Interviewer: The target is a DUF1844 domain-containing protein.

Target sequence: MQPSFLTVVQMFQLEGMVALGKMLNPATNQITKNLDHAKYVIDILDILAEKTSGNLTDDEKKFLDHTVSTLKLNFLEESKSNVLPSPSGTA

Starting minibinder sequence: MTVKEFFSKFSKDQLKAFYYFFFGEREEAEEYMKKVGLTEEEVAKALTKMYFEFPQAFFAELKARVLND

The two are predicted to dock like this:
């Protein structure tokens, strides 16, 4: 349970997966899909990847890359299949 | 309970549903979810439980069980 760079990435992975509807919101114990927030989390991880470039261990780089790729793939699938992002509230 | 004991309770097809759903492989995820009778909510609930019970080990164990053929 010690904090590390892996723990930081994992916290954003959880937040991103919750926003994608892939895990339950821990505050409500319900699926709460928010694609705008998922994109925001992905952008945060992209910033981390840029700022840490060349300064990560192999394990840190692998986990970050896999986390970003997983969130981006989920985001693409959720964006294009049949559910629009949160601003799709037409009457 | 260990991560290995926890994952031993699930069938291979259930584990594939969890894996493909988590990794954004929607076609495969839907195929296995239908096969085993799981909804997206049930899969999300299971993934959430795995994350909080085995935060360090669940990804590796799930991946190993699915990719180990």
């Amino acid at each position: 349970m010690q904090p590390s760079f892996l723990t930081v990435v994992q916290m954003f992975q959880l937040e991103g997966m919750v926003a994608l509807g892939k895990m339950l919101n821990p505050a409500t114990n319900q699926i709460t899909k928010n694609l705008d927030h998922a994109k925001y989390v992905i952008d945060i991880l992209d910033i981390l990847a840029e700022k840490t470039s060349g300064n990560l261990t192999d394990d840190e780089k692998k986990f970050l890359d896999h986390t970003v790729s997983t969130l981006k793939l989920n985001f693409l699938e959720e964006s294009k299949s049949n559910v629009l992002p949160s601003p799709s509230g037409t009457a | 309970m260990t991560v290995k004991e926890f994952f031993s309770k699930f069938s291979k097809d259930q584990l594939k549903a969890f894996y493909y759903f988590f990794f954004g492989e929607r076609e495969e995820a839907e195929e296995y979810m239908k096969k085993v009778g799981l909804t997206e909510e049930e899969v999300a609930k299971a993934l959430t439980k795995m994350y909080f019970e085995f935060p360090q080990a669940f990804f590796a164990e799930l991946k190993a069980r699915v990719l180990n053929d």

Designer: Every structure and change in binding discussed here is a computational prediction, not an experimental observation.

Interviewer: Take E to L at position 25, R to M at position 26 and K to M at position 63. Binder R26 forms a salt bridge with target E78 near the like-charged target K22, while E25 and K63 graze target L73 and H66. Would this variant bind any differently from its parent, the starting design?

Designer: Yes, it is predicted to bind far more weakly, with no reliable placement on the target. Losing the salt bridge may contribute, but the three mutations can't be separated.

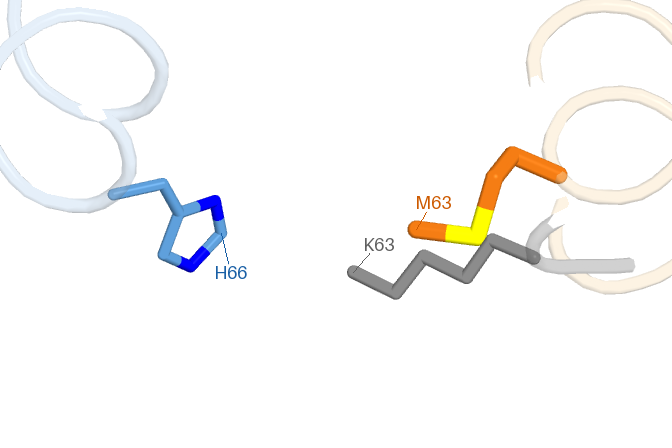
K to M at position 63, overlaid on the parent's pose, with the old side chain gray, the new one orange and target H66 blue. Throughout, dashed lines are the polar contacts of just the one model drawn; only those that persist from model to model count as bonds in the text.

Interviewer: Next come G to Y at position 24 and K to Q at position 63. The loop glycine brushes target L73, N74 and E77, and the lysine brushes target H66. Variant and parent bind about equally: true or false?

Designer: False; predicted binding is far worse, and no convincing complex emerges. A bulky ring may not fit where glycine sits, though position 63 changes too.

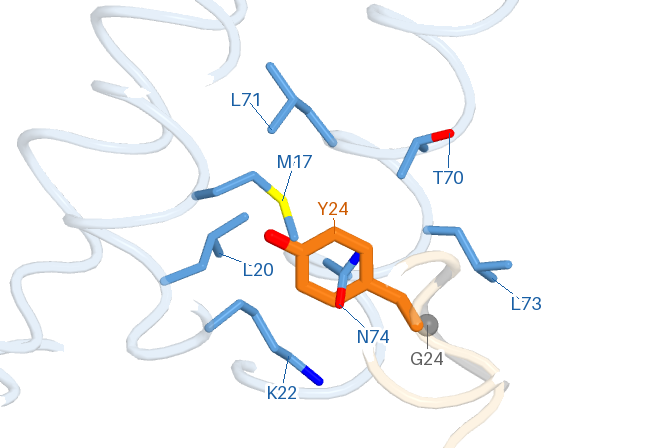
G to Y at position 24, overlaid on the parent's pose, near target M17, L73 and N74.

Interviewer: Consider F to Y at position 23 with Y to I at position 51. Binder F23 rests on target T70. Binder Y51 lies against target Q10, L14 and M23 and hydrogen-bonds to the Q10 backbone. Does the pair compromise recognition?

Designer: Yes, predicted recognition suffers. The new tyrosine still meets T70, but isoleucine keeps only L14 and M23. Binder F22 also loses target M23, and binder R26 its salt bridge. Short, branched isoleucine may lack the reach for Q10, although neither mutation is isolated.

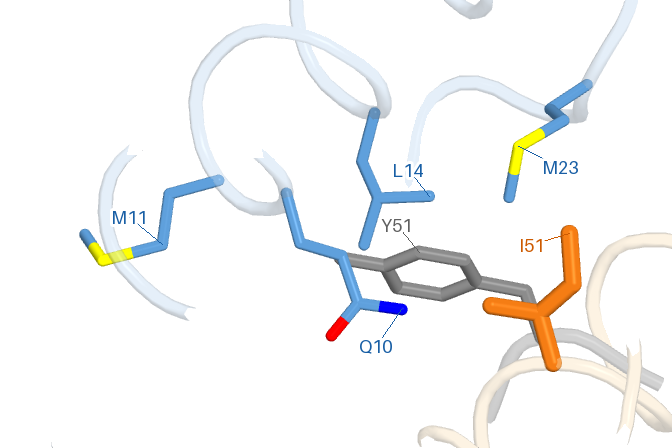
Y to I at position 51, with target Q10, M11, L14 and M23.

Interviewer: Would P to R at position 55 alter binding? This loop proline's backbone hydrogen-bonds to target Q10.

Designer: Yes, computed binding is much weaker, with no dependable pose. Proline's rigid ring probably shapes the loop in a way flexible arginine cannot.

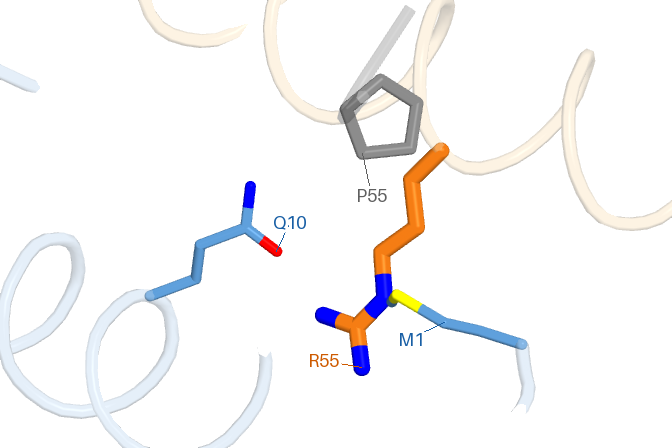
P to R at position 55, with target M1 and Q10.

Interviewer: Now F to V at position 21, in the binder's second helix. The phenylalanine leans on target K22 and hydrogen-bonds to it through its backbone. Is it true that binding stays about equal?

Designer: No, it is predicted to be worse. Valine only skims target K22 and N74, although binder R26 and Y51 gain hydrogen bonds to target S81 and Q13, respectively. A broad ring likely suits the lysine's long hydrocarbon stem better.

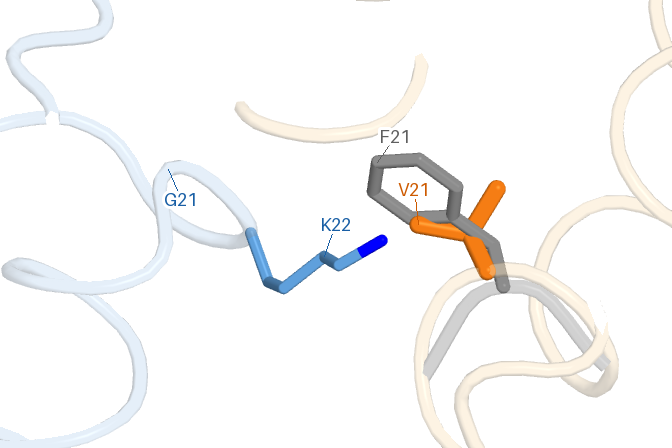
F to V at position 21, with target G21 and K22.

Interviewer: Does T to V at position 48 compromise recognition? This threonine, in the fourth helix, touches target L24 and hydrogen-bonds to its backbone.

Designer: Yes, severely in the prediction, which finds no trustworthy pose. Valine is nearly the same shape but has no hydroxyl, suggesting that the hydrogen bond is an anchor.

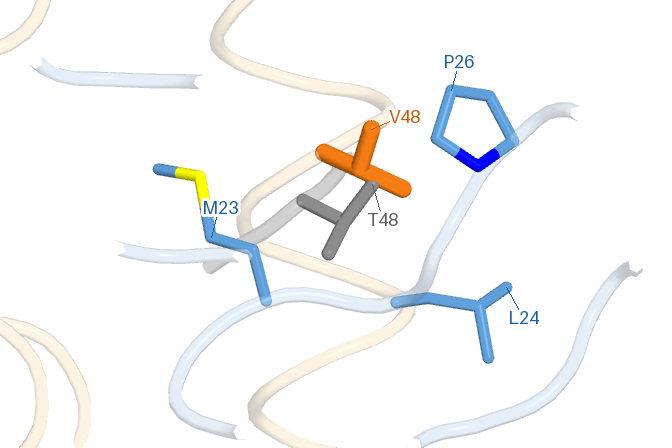
T to V at position 48, with target M23, L24 and P26.

Interviewer: Take F to Y at position 21 with F to Q at position 22. Binder F21 holds target K22, while F22 nestles among target M17, M23 and T70, its backbone bonded to target N74. Would binding differ?

Designer: Yes, it is expected to be far weaker, and the binder's placement becomes uncertain. Polar glutamine may suit the methionine patch poorly, but the tyrosine could also contribute.

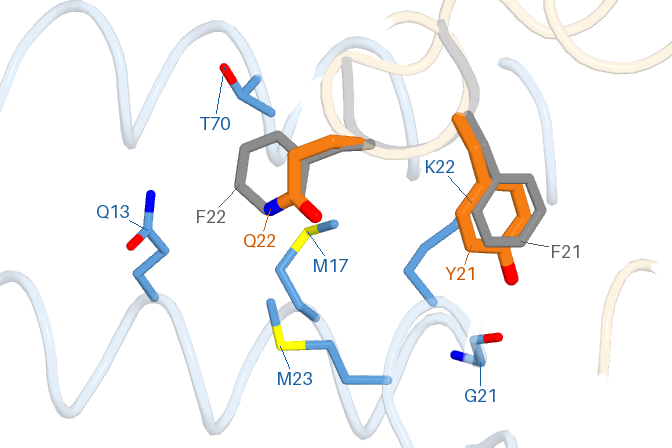
F to Y at position 21 and F to Q at position 22, overlaid on the parent's pose, near target M17, K22, M23 and T70.

Interviewer: Next are A to D at position 44, F to M at position 52 and F to Q at position 59. Binder A44 sits against target M23 and I31, F52 against target L14 and P26, and F59 grazes target Q13 and F63. Binding matches the parent's: true or false?

Designer: False; modelled binding is far worse, without a credible complex. Placing a charge against hydrophobic residues and removing two rings could each be costly.

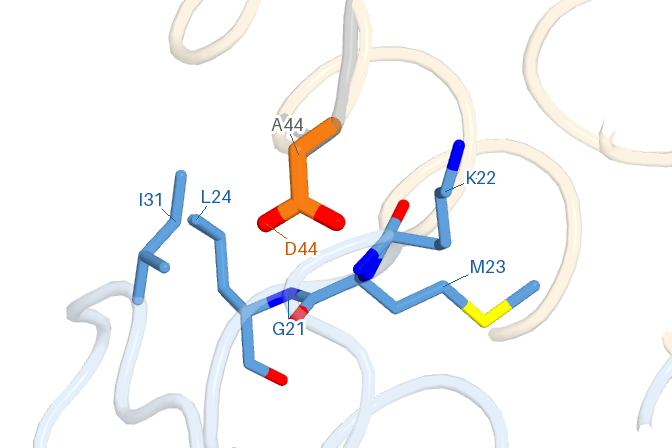
A to D at position 44, overlaid on the parent's pose, near target M23, L24 and I31.

Interviewer: Does A to E at position 44 alone, at that contact with target M23 and I31, impair recognition?

Designer: Yes, predicted recognition falls sharply, and no clear pose remains. This snug, nonpolar spot apparently rejects glutamate's charge, its size or both.

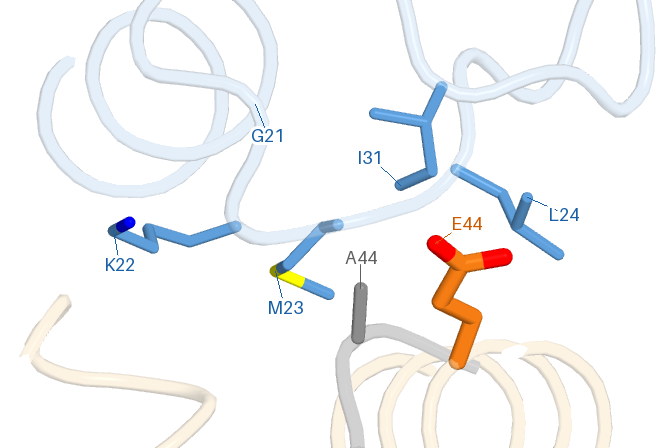
A to E at position 44, with target M23, L24 and I31.

Interviewer: Would F to S at position 23, replacing the ring that rests on target T70, change binding?

Designer: Yes, predicted binding is stronger, and this variant becomes the parent. Serine only brushes target T70, L73 and N74, so the contacts don't explain the gain. Perhaps a small polar residue is easier to accommodate at the end of this helix.

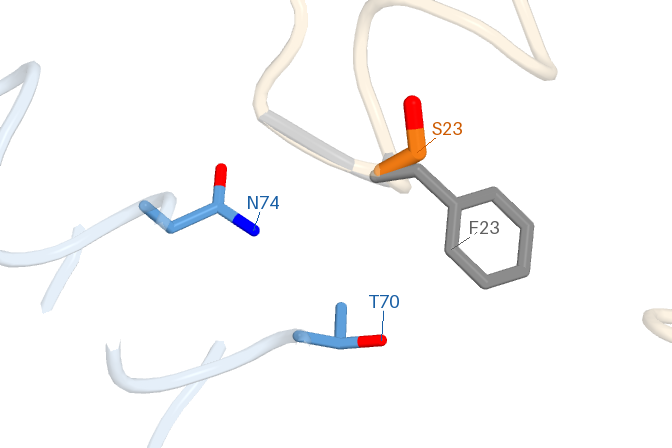
F to S at position 23, with target T70 and N74.

Interviewer: Now A to M at position 44 and Y to F at position 51. The alanine adjoins target M23 and I31; the tyrosine contacts target Q10, L14 and M23, bonding to the Q10 backbone. Is it true that this binds about like the new parent?

Designer: No, computed binding is far worse, with no reliable docking position. Methionine may crowd the alanine's niche, and phenylalanine lacks the bonding hydroxyl, but their effects aren't separated.

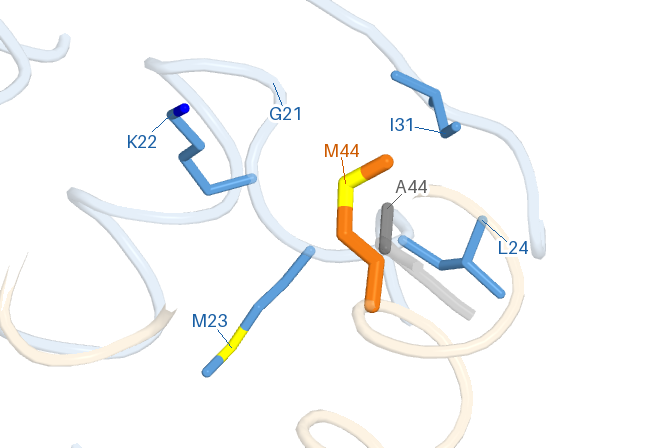
A to M at position 44, with target M23, L24 and I31.

Interviewer: Consider F to I at position 22 and Q to F at position 56. Binder F22 contacts target M17, M23, T70 and N74, while Q56, in a loop, hardly reaches target M1, T7 and Q10. Is recognition compromised?

Designer: No, it is predicted to improve, and both mutations carry forward. Isoleucine keeps the M17 contact and the backbone bond to N74. The new ring lies against target M1, L6, T7, Q10 and F63. Binder G24 gains a backbone bond to target N74, and binder A44 and P55 settle against target L24 and Q10, respectively. Covering that partly hydrophobic patch with a ring plausibly helps, though the credit belongs to the pair.

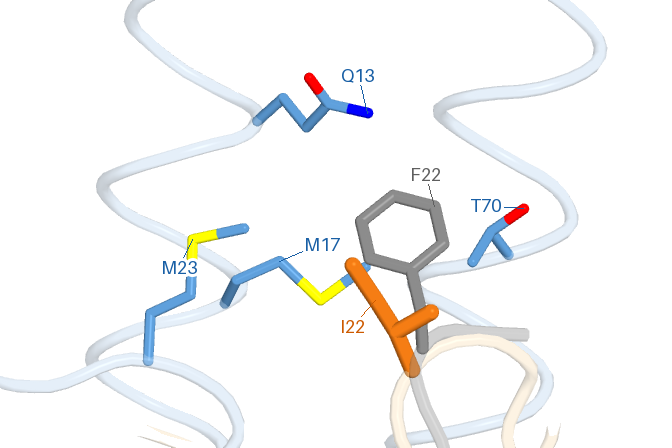
F to I at position 22, with target Q13, M17, M23 and T70.

Interviewer: Would E to Q at position 41 make a difference? This glutamate in the fourth helix lightly touches target L24, N29 and I31.

Designer: No, predicted binding is essentially unchanged, so the parent stays. Glutamine hydrogen-bonds to the N29 backbone, and binder R26 meets target E77, but binder F56 loses target M1. The amide can donate a hydrogen bond where a carboxylate cannot, yet the gains may be small or offset.

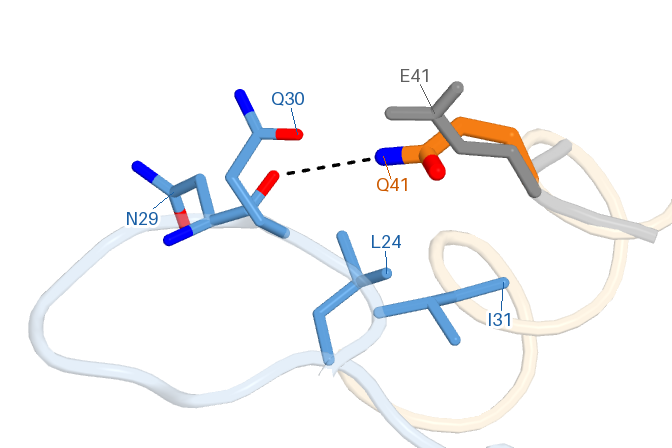
E to Q at position 41, with target L24, N29, Q30 and I31.

Interviewer: Take Y to M at position 51, replacing the ring that lies on target Q10, L14 and M23 and bonds to the Q10 backbone. Variant and parent bind about equally: true or false?

Designer: True in the prediction, and the parent is retained. Methionine gives up the hydrogen bond but keeps those neighbours and adds target Q13. Its long, flexible side chain seems to compensate through packing.

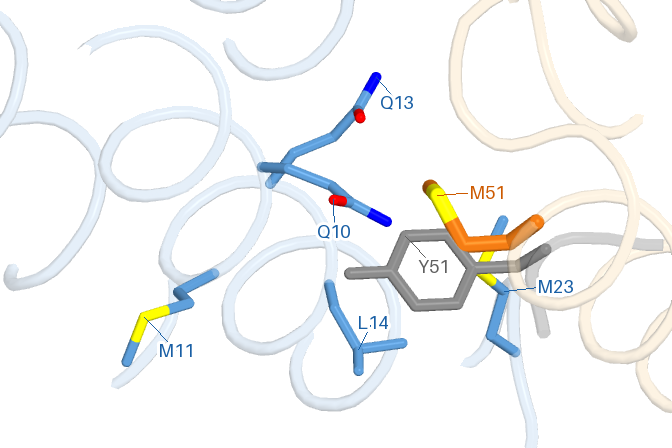
Y to M at position 51, with target Q10, Q13, L14 and M23.

Interviewer: Next come F to E at position 21, L to Y at position 47 and F to Y at position 52. Binder F21 holds target K22, L47 now skims target K22 and M23, and F52 rests on target L14 and P26. Does recognition suffer?

Designer: Yes, it is predicted to be far worse, with no convincing pose. Glutamate might seem a natural partner for lysine, but it sacrifices the ring's packing surface. Either tyrosine could also crowd the interface, so the cause is unresolved.

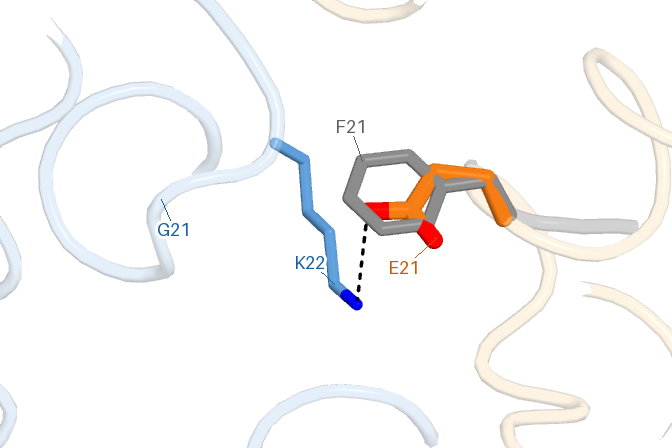
F to E at position 21, with target G21 and K22.

Interviewer: Consider E to K at position 28, E to Q at position 41 and Y to M at position 51. Binder E28, in the third helix, has no lasting target contact. E41 grazes target L24, N29 and I31, and Y51 contacts target Q10, L14 and M23. Would binding differ from the parent's?

Designer: Yes, it is predicted to be stronger, and all three are kept. Glutamine again bonds to the N29 backbone, methionine spans target Q10, Q13, L14 and M23, and binder R26 meets target E77. Binder K28 finds no steady partner, so contacts don't explain why this beats the two neutral single mutations. The charge reversal may act at a distance, or small effects may add up.

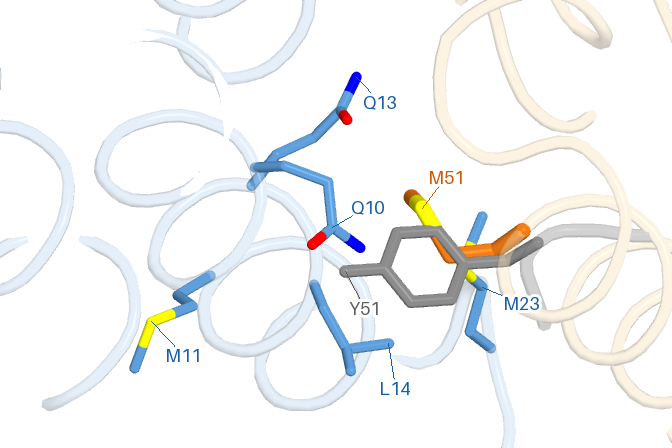
Y to M at position 51, with target Q10, M11, Q13, L14 and M23.

Interviewer: Which design comes out best overall?

Designer: That one, carrying I22, S23, K28, Q41, M51 and F56. It is predicted to bind far better than the start, with a confidently modelled interface.

Final sequence: MTVKEFFSKFSKDQLKAFYYFISGEREKAEEYMKKVGLTEQEVAKALTKMMFEFPFAFFAELKARVLND

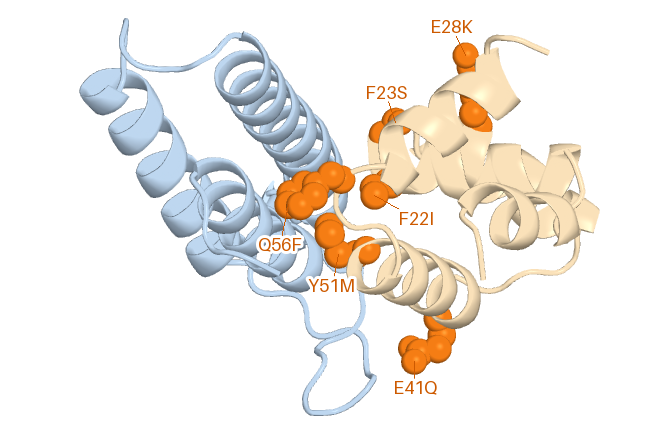
The whole final complex, with the target pale blue, the binder pale orange and side chains that differ from the start as orange spheres.

Interviewer: What does this target want from a binder?

Designer: The predictions favor well-fitted hydrophobic packing, secured by hydrogen bonds involving the backbone. Along the target loop from K22 to I31, that means a ring at binder position 21, a small alanine at 44 and threonine's hydroxyl at 48. Around target L14, they favor tyrosine or methionine at binder position 51, beside the retained F52. Binder position 22 suits a hydrophobic side chain against target M17, and 23 does better with serine than phenylalanine. Near the target's N-terminus, they favor proline at binder position 55 and phenylalanine at 56, the latter seen only alongside I22.

They disfavor glutamate at 44, valine at 21 or 48, and arginine at 55. Other large or charged residues at 44, bulk at 24 and a polar residue at 22 also look best avoided, though that evidence comes only from combined mutations.